Mutations in a minibinder designed against GreA

The target was transcription elongation factor GreA from the SAR202 cluster.

Target sequence: MHSGSQLSQEGYDRLVAQLEDLKDQRALVLEDIKRAMADKDFRENAPLDAAKDQQGIIELRIRELEASINNAQILPVGASSKVARSSVGAKITLKDTNSGKTVAYTLVDVREADVTEGKISTTSPVGQALLDRSVGDEVTINVPKGTLRYQVQRITGIS

Starting binder, 64 residues: SAAAEARRIRRAYRRLLRELRRQGLLELINLLADVYFYYEMGEISFDEGMAMIDDIEAEARRLQ

Here is the predicted structure of the unmutated complex.
Amino acid sequence: MHSGSQLSQEGYDRLVAQLEDLKDQRALVLEDIKRAMADKDFRENAPLDAAKDQQGIIELRIRELEASINNAQILPVGASSKVARSSVGAKITLKDTNSGKTVAYTLVDVREADVTEGKISTTSPVGQALLDRSVGDEVTINVPKGTLRYQVQRITGIS
Amino acid sequence: SAAAEARRIRRAYRRLLRELRRQGLLELINLLADVYFYYEMGEISFDEGMAMIDDIEAEARRLQ
């Protein structure tokens, strides 16, 4: 069993598209083989050797991709693996210890930051406070009028 | 209304973010994120948030 069996719907669709592209390439290589075999001089048939080598590569890739697709489990939208500690790429769910409200942020590079999408830069004060945390940790964020106190409720992998 | 204010400051945030990215002004991107975060948490008012966004925009123009 291969370890790559859990995929998003988009990941699955990409694998299917790649398989179809490989099948198209296989058809082209078959034509190359047919063309090379029309040459009656078998002593030095480099085109046939090259086409046979390419055929082997394509057939191997097709088999590998078919196995990945056949073993795939499609994860629901928004699902990902839980992780022990937060790092760049992690989605962190926080509970405000005063109000009980929950929010979620994804830790990203500053160039990808967009607070309206819940993407917080790892170099910002908020992002720094959320790095290297575990579920259950209390996080304190200093703000102009005091402090915000959150408890880490959930950490999920790269999103 | 509060909904209209939220929509306006979100739009102002995203417009300026796009410009700061174009200019590569990473420190200002972080500052802008702080402003919007404080607004979302209720730590600053809509008017305070918009004024701080305007200040960041003015700083970006000085650095052109």
């Amino acid at each position: 069993m291969h370890s790559g069996s859990q995929l998003s719907q988009e990941g699955y669709d990409r694998l299917v598209a790649q398989l179809e592209d490989l099948k198209d390439q296989r058809a082209l290589v078959l034509e190359d083989i047919k063309r090379a075999m029309a040459d009656k001089d078998f002593r030095e048939n480099a085109p046939l050797d090259a086409a046979k080598d390419q055929q082997g590569i394509i057939e191997l890739r097709i088999r590998e991709l078919e196995a990945s697709i056949n073993n795939a489990q499609i994860l629901p939208v928004g699902a990902s693996s839980k992780v022990a500690r937060s790092s760049v790429g992690a989605k962190i769910t926080l509970k405000d210890t005063n109000s009980g409200k929950t929010v979620a942020y994804t830790l990203v590079d500053v160039r990808e930051a967009d607070v309206t999408e819940g993407k917080i830069s790892t170099t910002s004060p908020v992002g720094q406070a959320l790095l290297d945390r575990s579920v259950g940790d209390e996080v304190t964020i200093n703000v102009p009028k005091g402090t915000l106190r959150y408890q880490v409720q959930r950490i999920t992998g790269i999103s | 209304s509060a909904a209209a204010e939220a929509r306006r400051i979100r739009r102002a945030y995203r417009r300026l973010l796009r410009e700061l990215r174009r200019q590569g002004l990473l420190e200002l991107i972080n500052l802008l994120a702080d402003v919007y975060f404080y607004y979302e948490m209720g730590e600053i008012s809509f008017d305070e948030g918009m004024a701080m966004i305007d200040d960041i925009e003015a700083e970006a123009r000085r650095l052109q």

All structures and binding outcomes described here were computed predictions, and none was measured experimentally.

The first candidate carried Y36I. Tyr36, in the binder's second helix, had rested against target Val115 and Thr116. The mutation greatly decreased predicted affinity. Ile36 kept Val115 but lost Thr116, suggesting that a short, branched side chain could not span the surface covered by the ring.

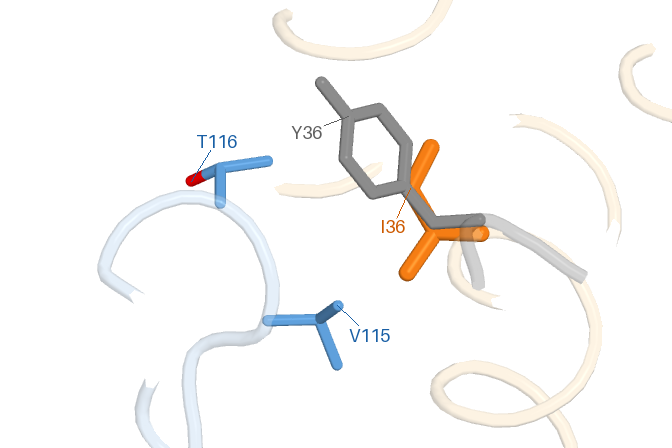
Y36I beside target Val115 and Thr116, with the old side chain gray, the new one orange and target residues blue. In every panel, a dashed line is a polar contact in that particular model; the text counts only contacts that most of the models share.

L17A shortened a leucine in the first helix that lay against target Asp114. So edited, the binder was predicted to bind far less strongly. No reliable complex was obtained; a methyl group was probably too small to maintain the leucine's packing.

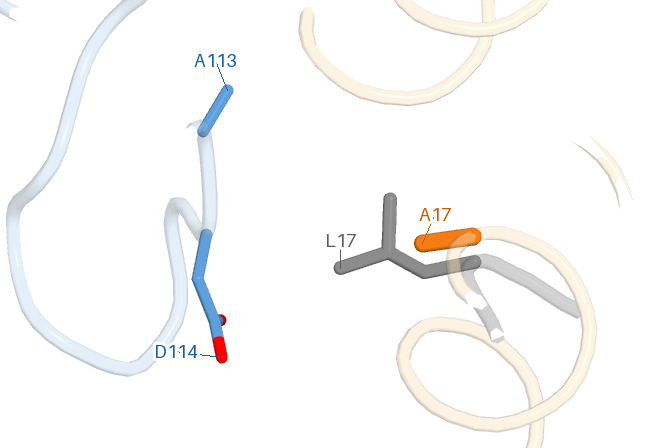
L17A beside target Ala113 and Asp114.

R14K replaced a first-helix arginine that only grazed target Asp114 and Thr116. This candidate outperformed the parent sequence in predicted binding and replaced it. Lys14 formed salt bridges with target Asp114 and Glu117. Since both side chains are positive, the gain probably came from better placement of the charge.

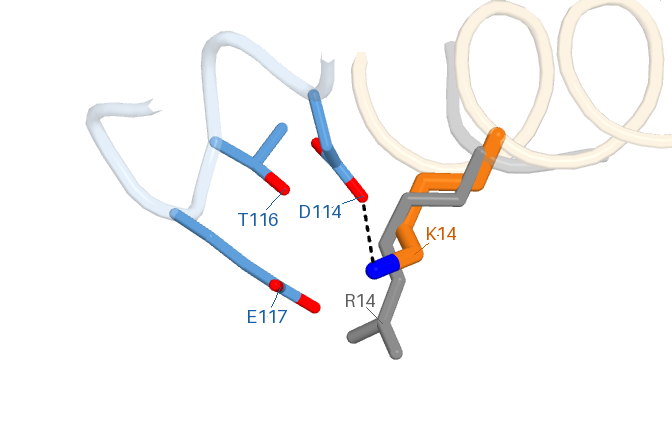
R14K with target Asp114, Thr116 and Glu117.

Y38R was evaluated at a second-helix tyrosine that covered target Val143 and Pro144. The resulting binder was modelled as looser than the parent sequence. Arg38 retained only Pro144, while binder Asp34 and Phe37 lost target Pro125 and Ile141, respectively. A flexible, charged side chain apparently suited this nonpolar patch less well than a ring.

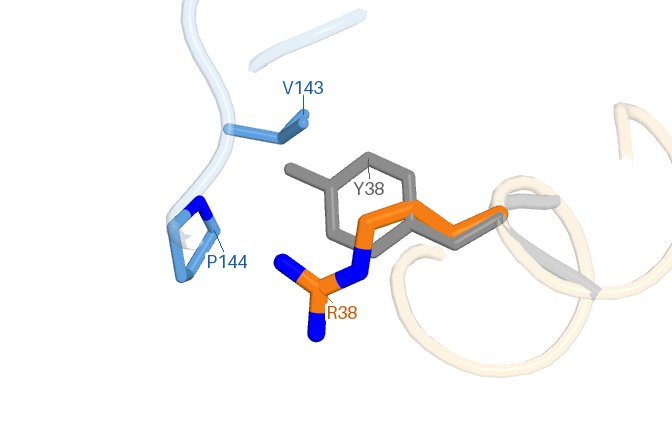
Y38R near target Val143 and Pro144, with the old binder superimposed on the new pose.

Y13F and L17Q were applied together in the first helix. Tyr13 had contacted target Asp114, Val115 and Thr116 and hydrogen-bonded to the Val115 backbone, while Leu17 lay against Asp114. Predicted binding fell sharply, and the binder could not be placed reliably. Losing the hydroxyl, making position 17 polar, or both could have been responsible.

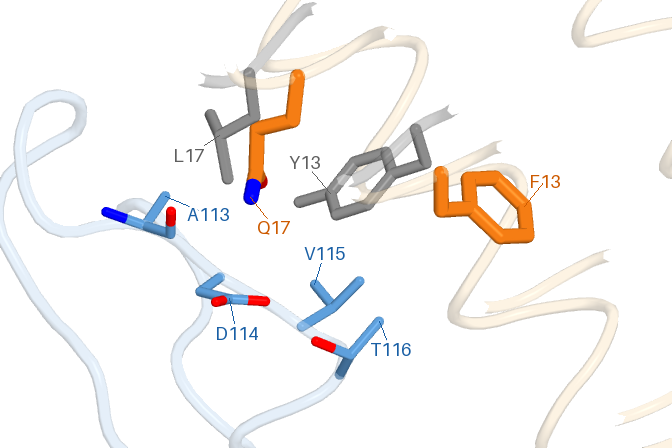
Y13F and L17Q alongside target residues Ala113 to Thr116.

E43D shortened a binder loop residue that touched target Val143, Pro144 and Lys145 and hydrogen-bonded to the Lys145 backbone. Predicted affinity was essentially unaltered, and the parent sequence was kept. Asp43 gave up Pro144 but preserved the rest, so the extra length of glutamate seemed dispensable.

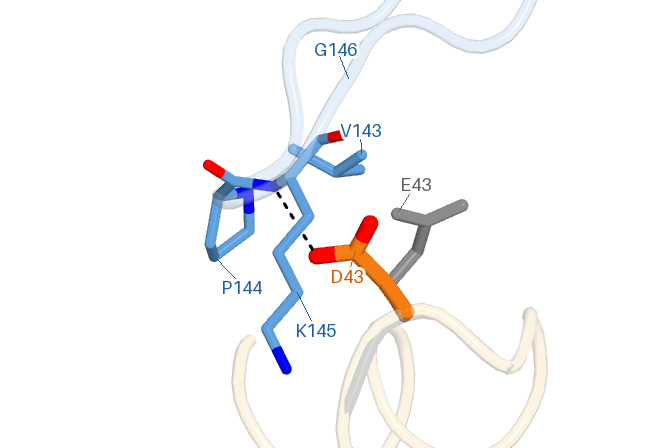
E43D near target residues Val143 to Gly146, with the old binder superimposed on the new pose.

Y13F was then examined alone, removing the hydroxyl from the ring that hydrogen-bonded to the target's Val115 backbone. This binder was expected to bind much less strongly. Phe13 still met Val115 and Thr116, but the hydrogen bond and the Asp114 contact disappeared and the pose shifted. The hydroxyl probably fixed the helix in position, and its removal could alone account for the double mutant's decline.

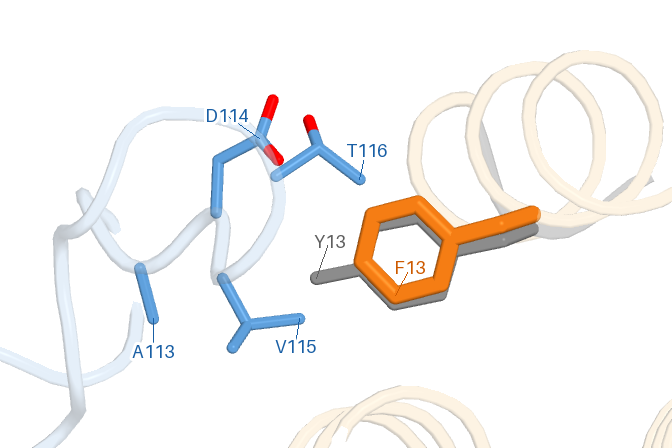
Y13F alongside target residues Ala113 to Thr116.

I29A trimmed a second-helix isoleucine that sat against target Val110. In the prediction, the candidate fell far short of the parent sequence. It yielded no dependable binding pose, consistent with a need for hydrophobic bulk against the valine, though weaker packing within the binder might also have contributed.

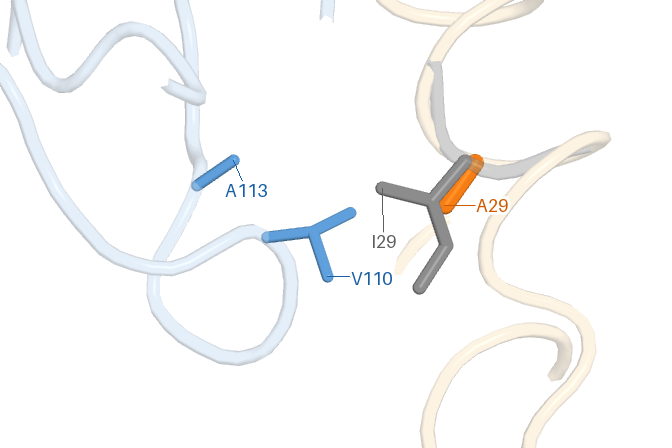
I29A near target Val110 and Ala113, with the variant superimposed on the earlier pose.

K14D reversed the charge of the binder residue paired with target Asp114 and Glu117. The result was a looser predicted binder than the parent sequence. Asp14 lost the salt bridges and placed a negative charge near Asp114, a likely source of repulsion. Binder Tyr13 gained a hydrogen bond to Asp114 but lost its packing against that residue and Val115.

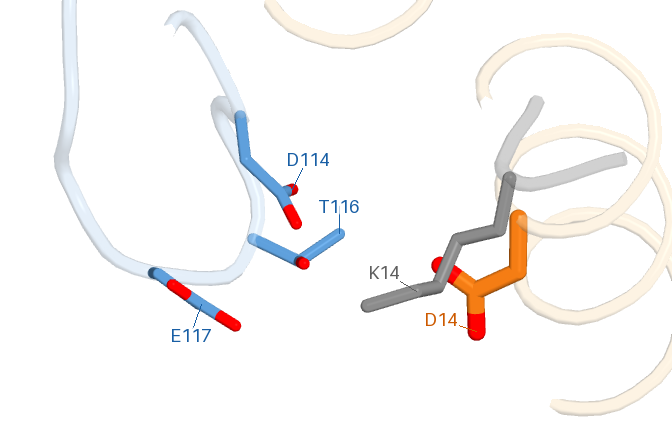
K14D with target Asp114, Thr116 and Glu117.

F37K was combined with I44L. Phe37, in the second helix, had nestled against target Val126, Ile141 and Leu148, whereas the loop residue Ile44 only brushed Pro144. Computed binding dropped steeply, leaving no trustworthy complex. Introducing a charge into the hydrophobic patch was a plausible cause, but the two mutations were not separated.

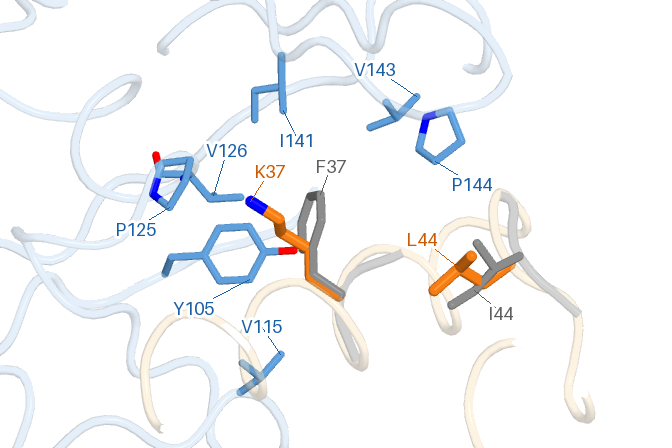
F37K and I44L on the earlier pose, near target residues including Val126, Ile141 and Pro144.

E43K reversed the charge of the binder's loop glutamate beside target Val143, Pro144 and Lys145. The change left predicted affinity about the same and was not retained. Lys43 lay against Val143 and Leu148 without the backbone hydrogen bond, and binder Phe37 lost target Ile141. Neither a particular charge nor that hydrogen bond appeared necessary at position 43.

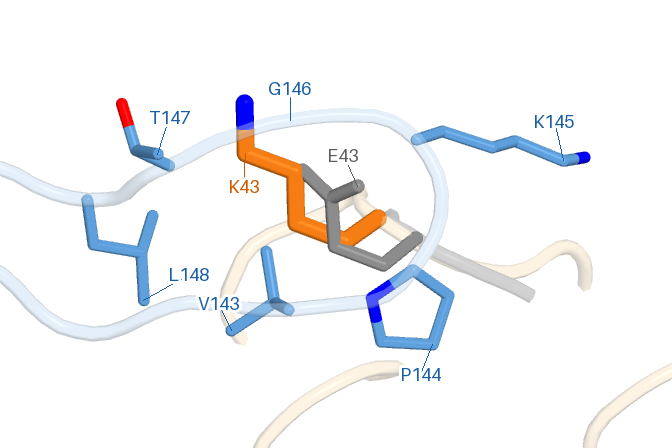
E43K alongside target residues Val143 to Leu148.

L26V shortened a second-helix leucine that contacted target Val110 and Arg111. With this mutation, the binder was predicted to bind less strongly. Val26 reached only Val110. The reduced reach was a likely explanation, perhaps compounded by valine's lower preference for helices.

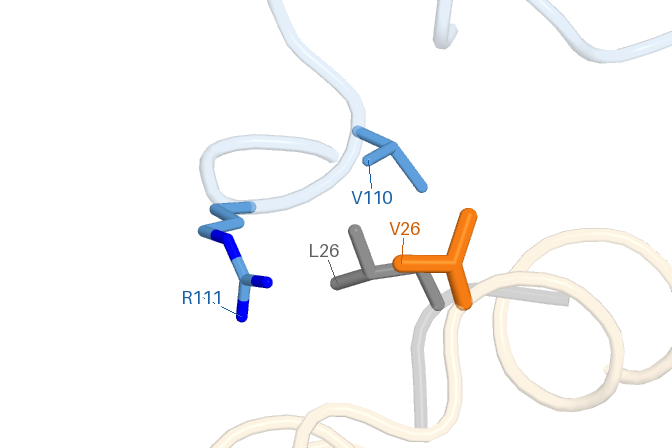
L26V with target Val110 and Arg111.

M41Q put a polar amide in place of a second-helix methionine that rested on target Leu148. The candidate surpassed the parent sequence in computed binding and became the new parent. Gln41 kept the Leu148 contact, and no new interaction explained the gain at this stage, although an amide might suit the nearby target tyrosines.

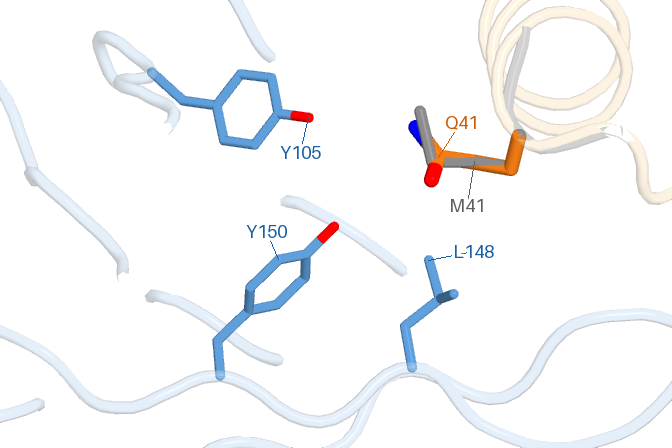
M41Q with target Tyr105, Leu148 and Tyr150, with the old binder superimposed on the new pose.

R21N and A33K were evaluated together. Arg21, in the first helix, had hydrogen-bonded to the backbone of target Arg111, Glu112 and Ala113, and Ala33, in the second, had minimal contact with Val115. The binder was modelled as far looser than the parent sequence, with no well-defined pose. Asparagine may have been too short to reach the backbone, or lysine too large to fit near Val115.

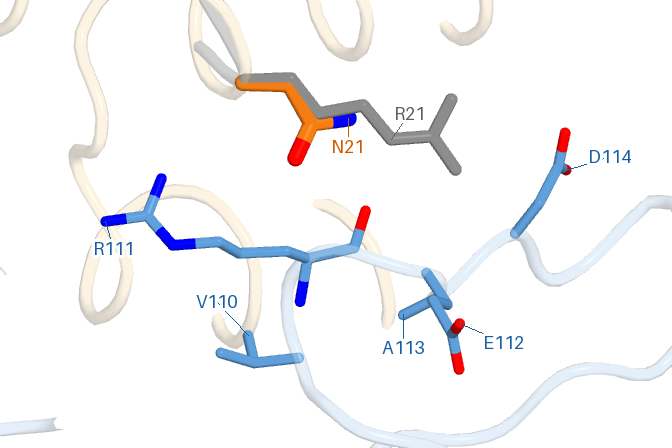
R21N near target residues Val110 to Asp114, with the variant superimposed on the earlier pose.

R21K offered a different positive side chain to the same target backbone, Arg111 to Ala113. Predicted binding stayed flat, and the arginine was kept. Lys21 hydrogen-bonded to Arg111 and Ala113 but not Glu112, suggesting that a long, positively charged donor sufficed.

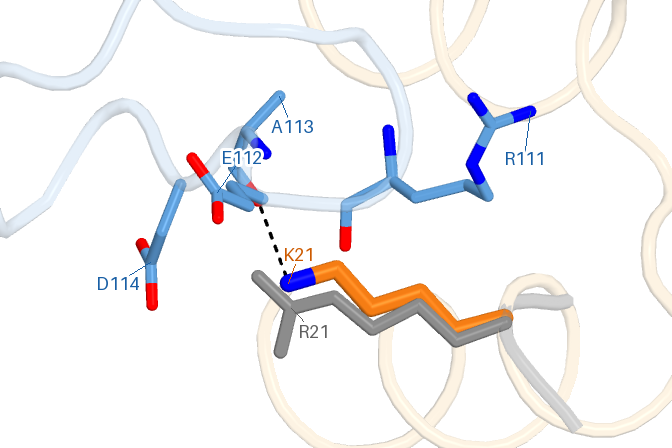
R21K alongside target residues Arg111 to Asp114.

F37L exchanged an aromatic side chain for an aliphatic one where the current parent sequence met target Val126 and Leu148. The mutation markedly decreased predicted affinity. Leu37 kept Val126 and touched Val115 but lost Leu148, and binder Glu43 lost target Pro144. Hydrophobicity alone thus seemed insufficient without the ring's size and flat shape.

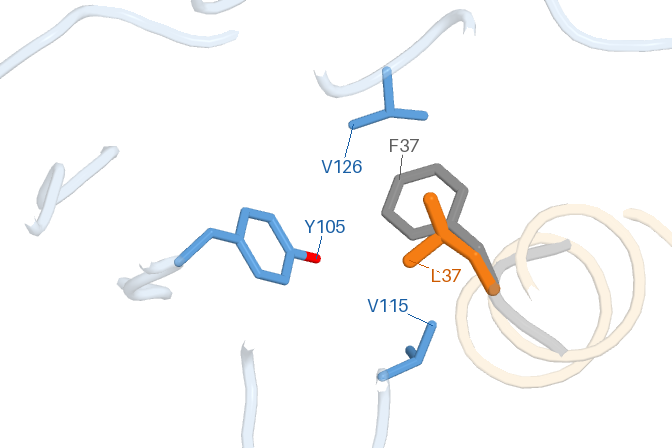
F37L with target Tyr105, Val115 and Val126, with the old binder superimposed on the new pose.

R15A was paired with A33G. Arg15, in the first helix, had no persistent target contact, and Ala33 only skimmed target Val115. This binder was predicted to bind more strongly, and both mutations were kept. Contacts at the mutated positions were unchanged, but binder Phe37 gained target Tyr105 and Ile120, and binder Glu40 hydrogen-bonded to Tyr105. Binder Glu43 lost Pro144 and Lys145. Removing the methyl at position 33 may have let the second helix settle differently, although neither mutation was tested alone.

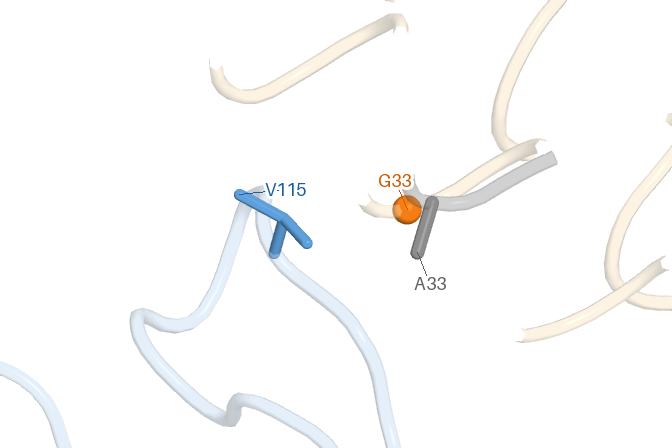
A33G beside target Val115.

The best design carried R14K, R15A, A33G and M41Q and was predicted to bind far better than the starting binder. In its confidently modelled interface, Gln41 also hydrogen-bonded to target Tyr105 and Tyr150.

Final sequence: SAAAEARRIRRAYKALLRELRRQGLLELINLLGDVYFYYEQGEISFDEGMAMIDDIEAEARRLQ

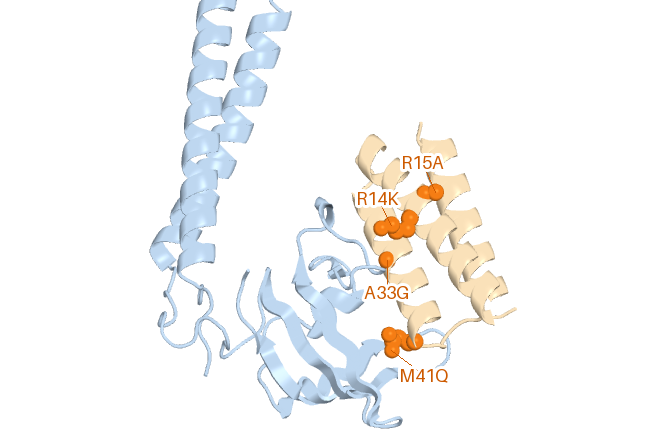
The final complex, with the target pale blue, the binder pale orange and side chains differing from the start shown as orange spheres.

Overall, the predictions favored a binder that gripped the target's Val110 to Glu117 segment and covered the hydrophobic surface around Val126 and Leu148. In the first helix, they favored Tyr13 with its hydroxyl, Leu17 against target Asp114, lysine at position 14 facing target Asp114 and Glu117, and arginine or lysine at position 21 for backbone hydrogen bonds. In the second, they favored Leu26 and Ile29 against target Val110, the aromatic rings of Tyr36, Phe37 and Tyr38, and glutamine over methionine at position 41. A small residue at position 33 was tentatively preferred, while position 43 tolerated either charge. Binder Asn30 hydrogen-bonded to target Ser121 and Thr123 but was never varied. The predictions argued against shrinking the hydrophobic contacts, replacing the rings with aliphatic or charged side chains, and placing an acidic residue at position 14.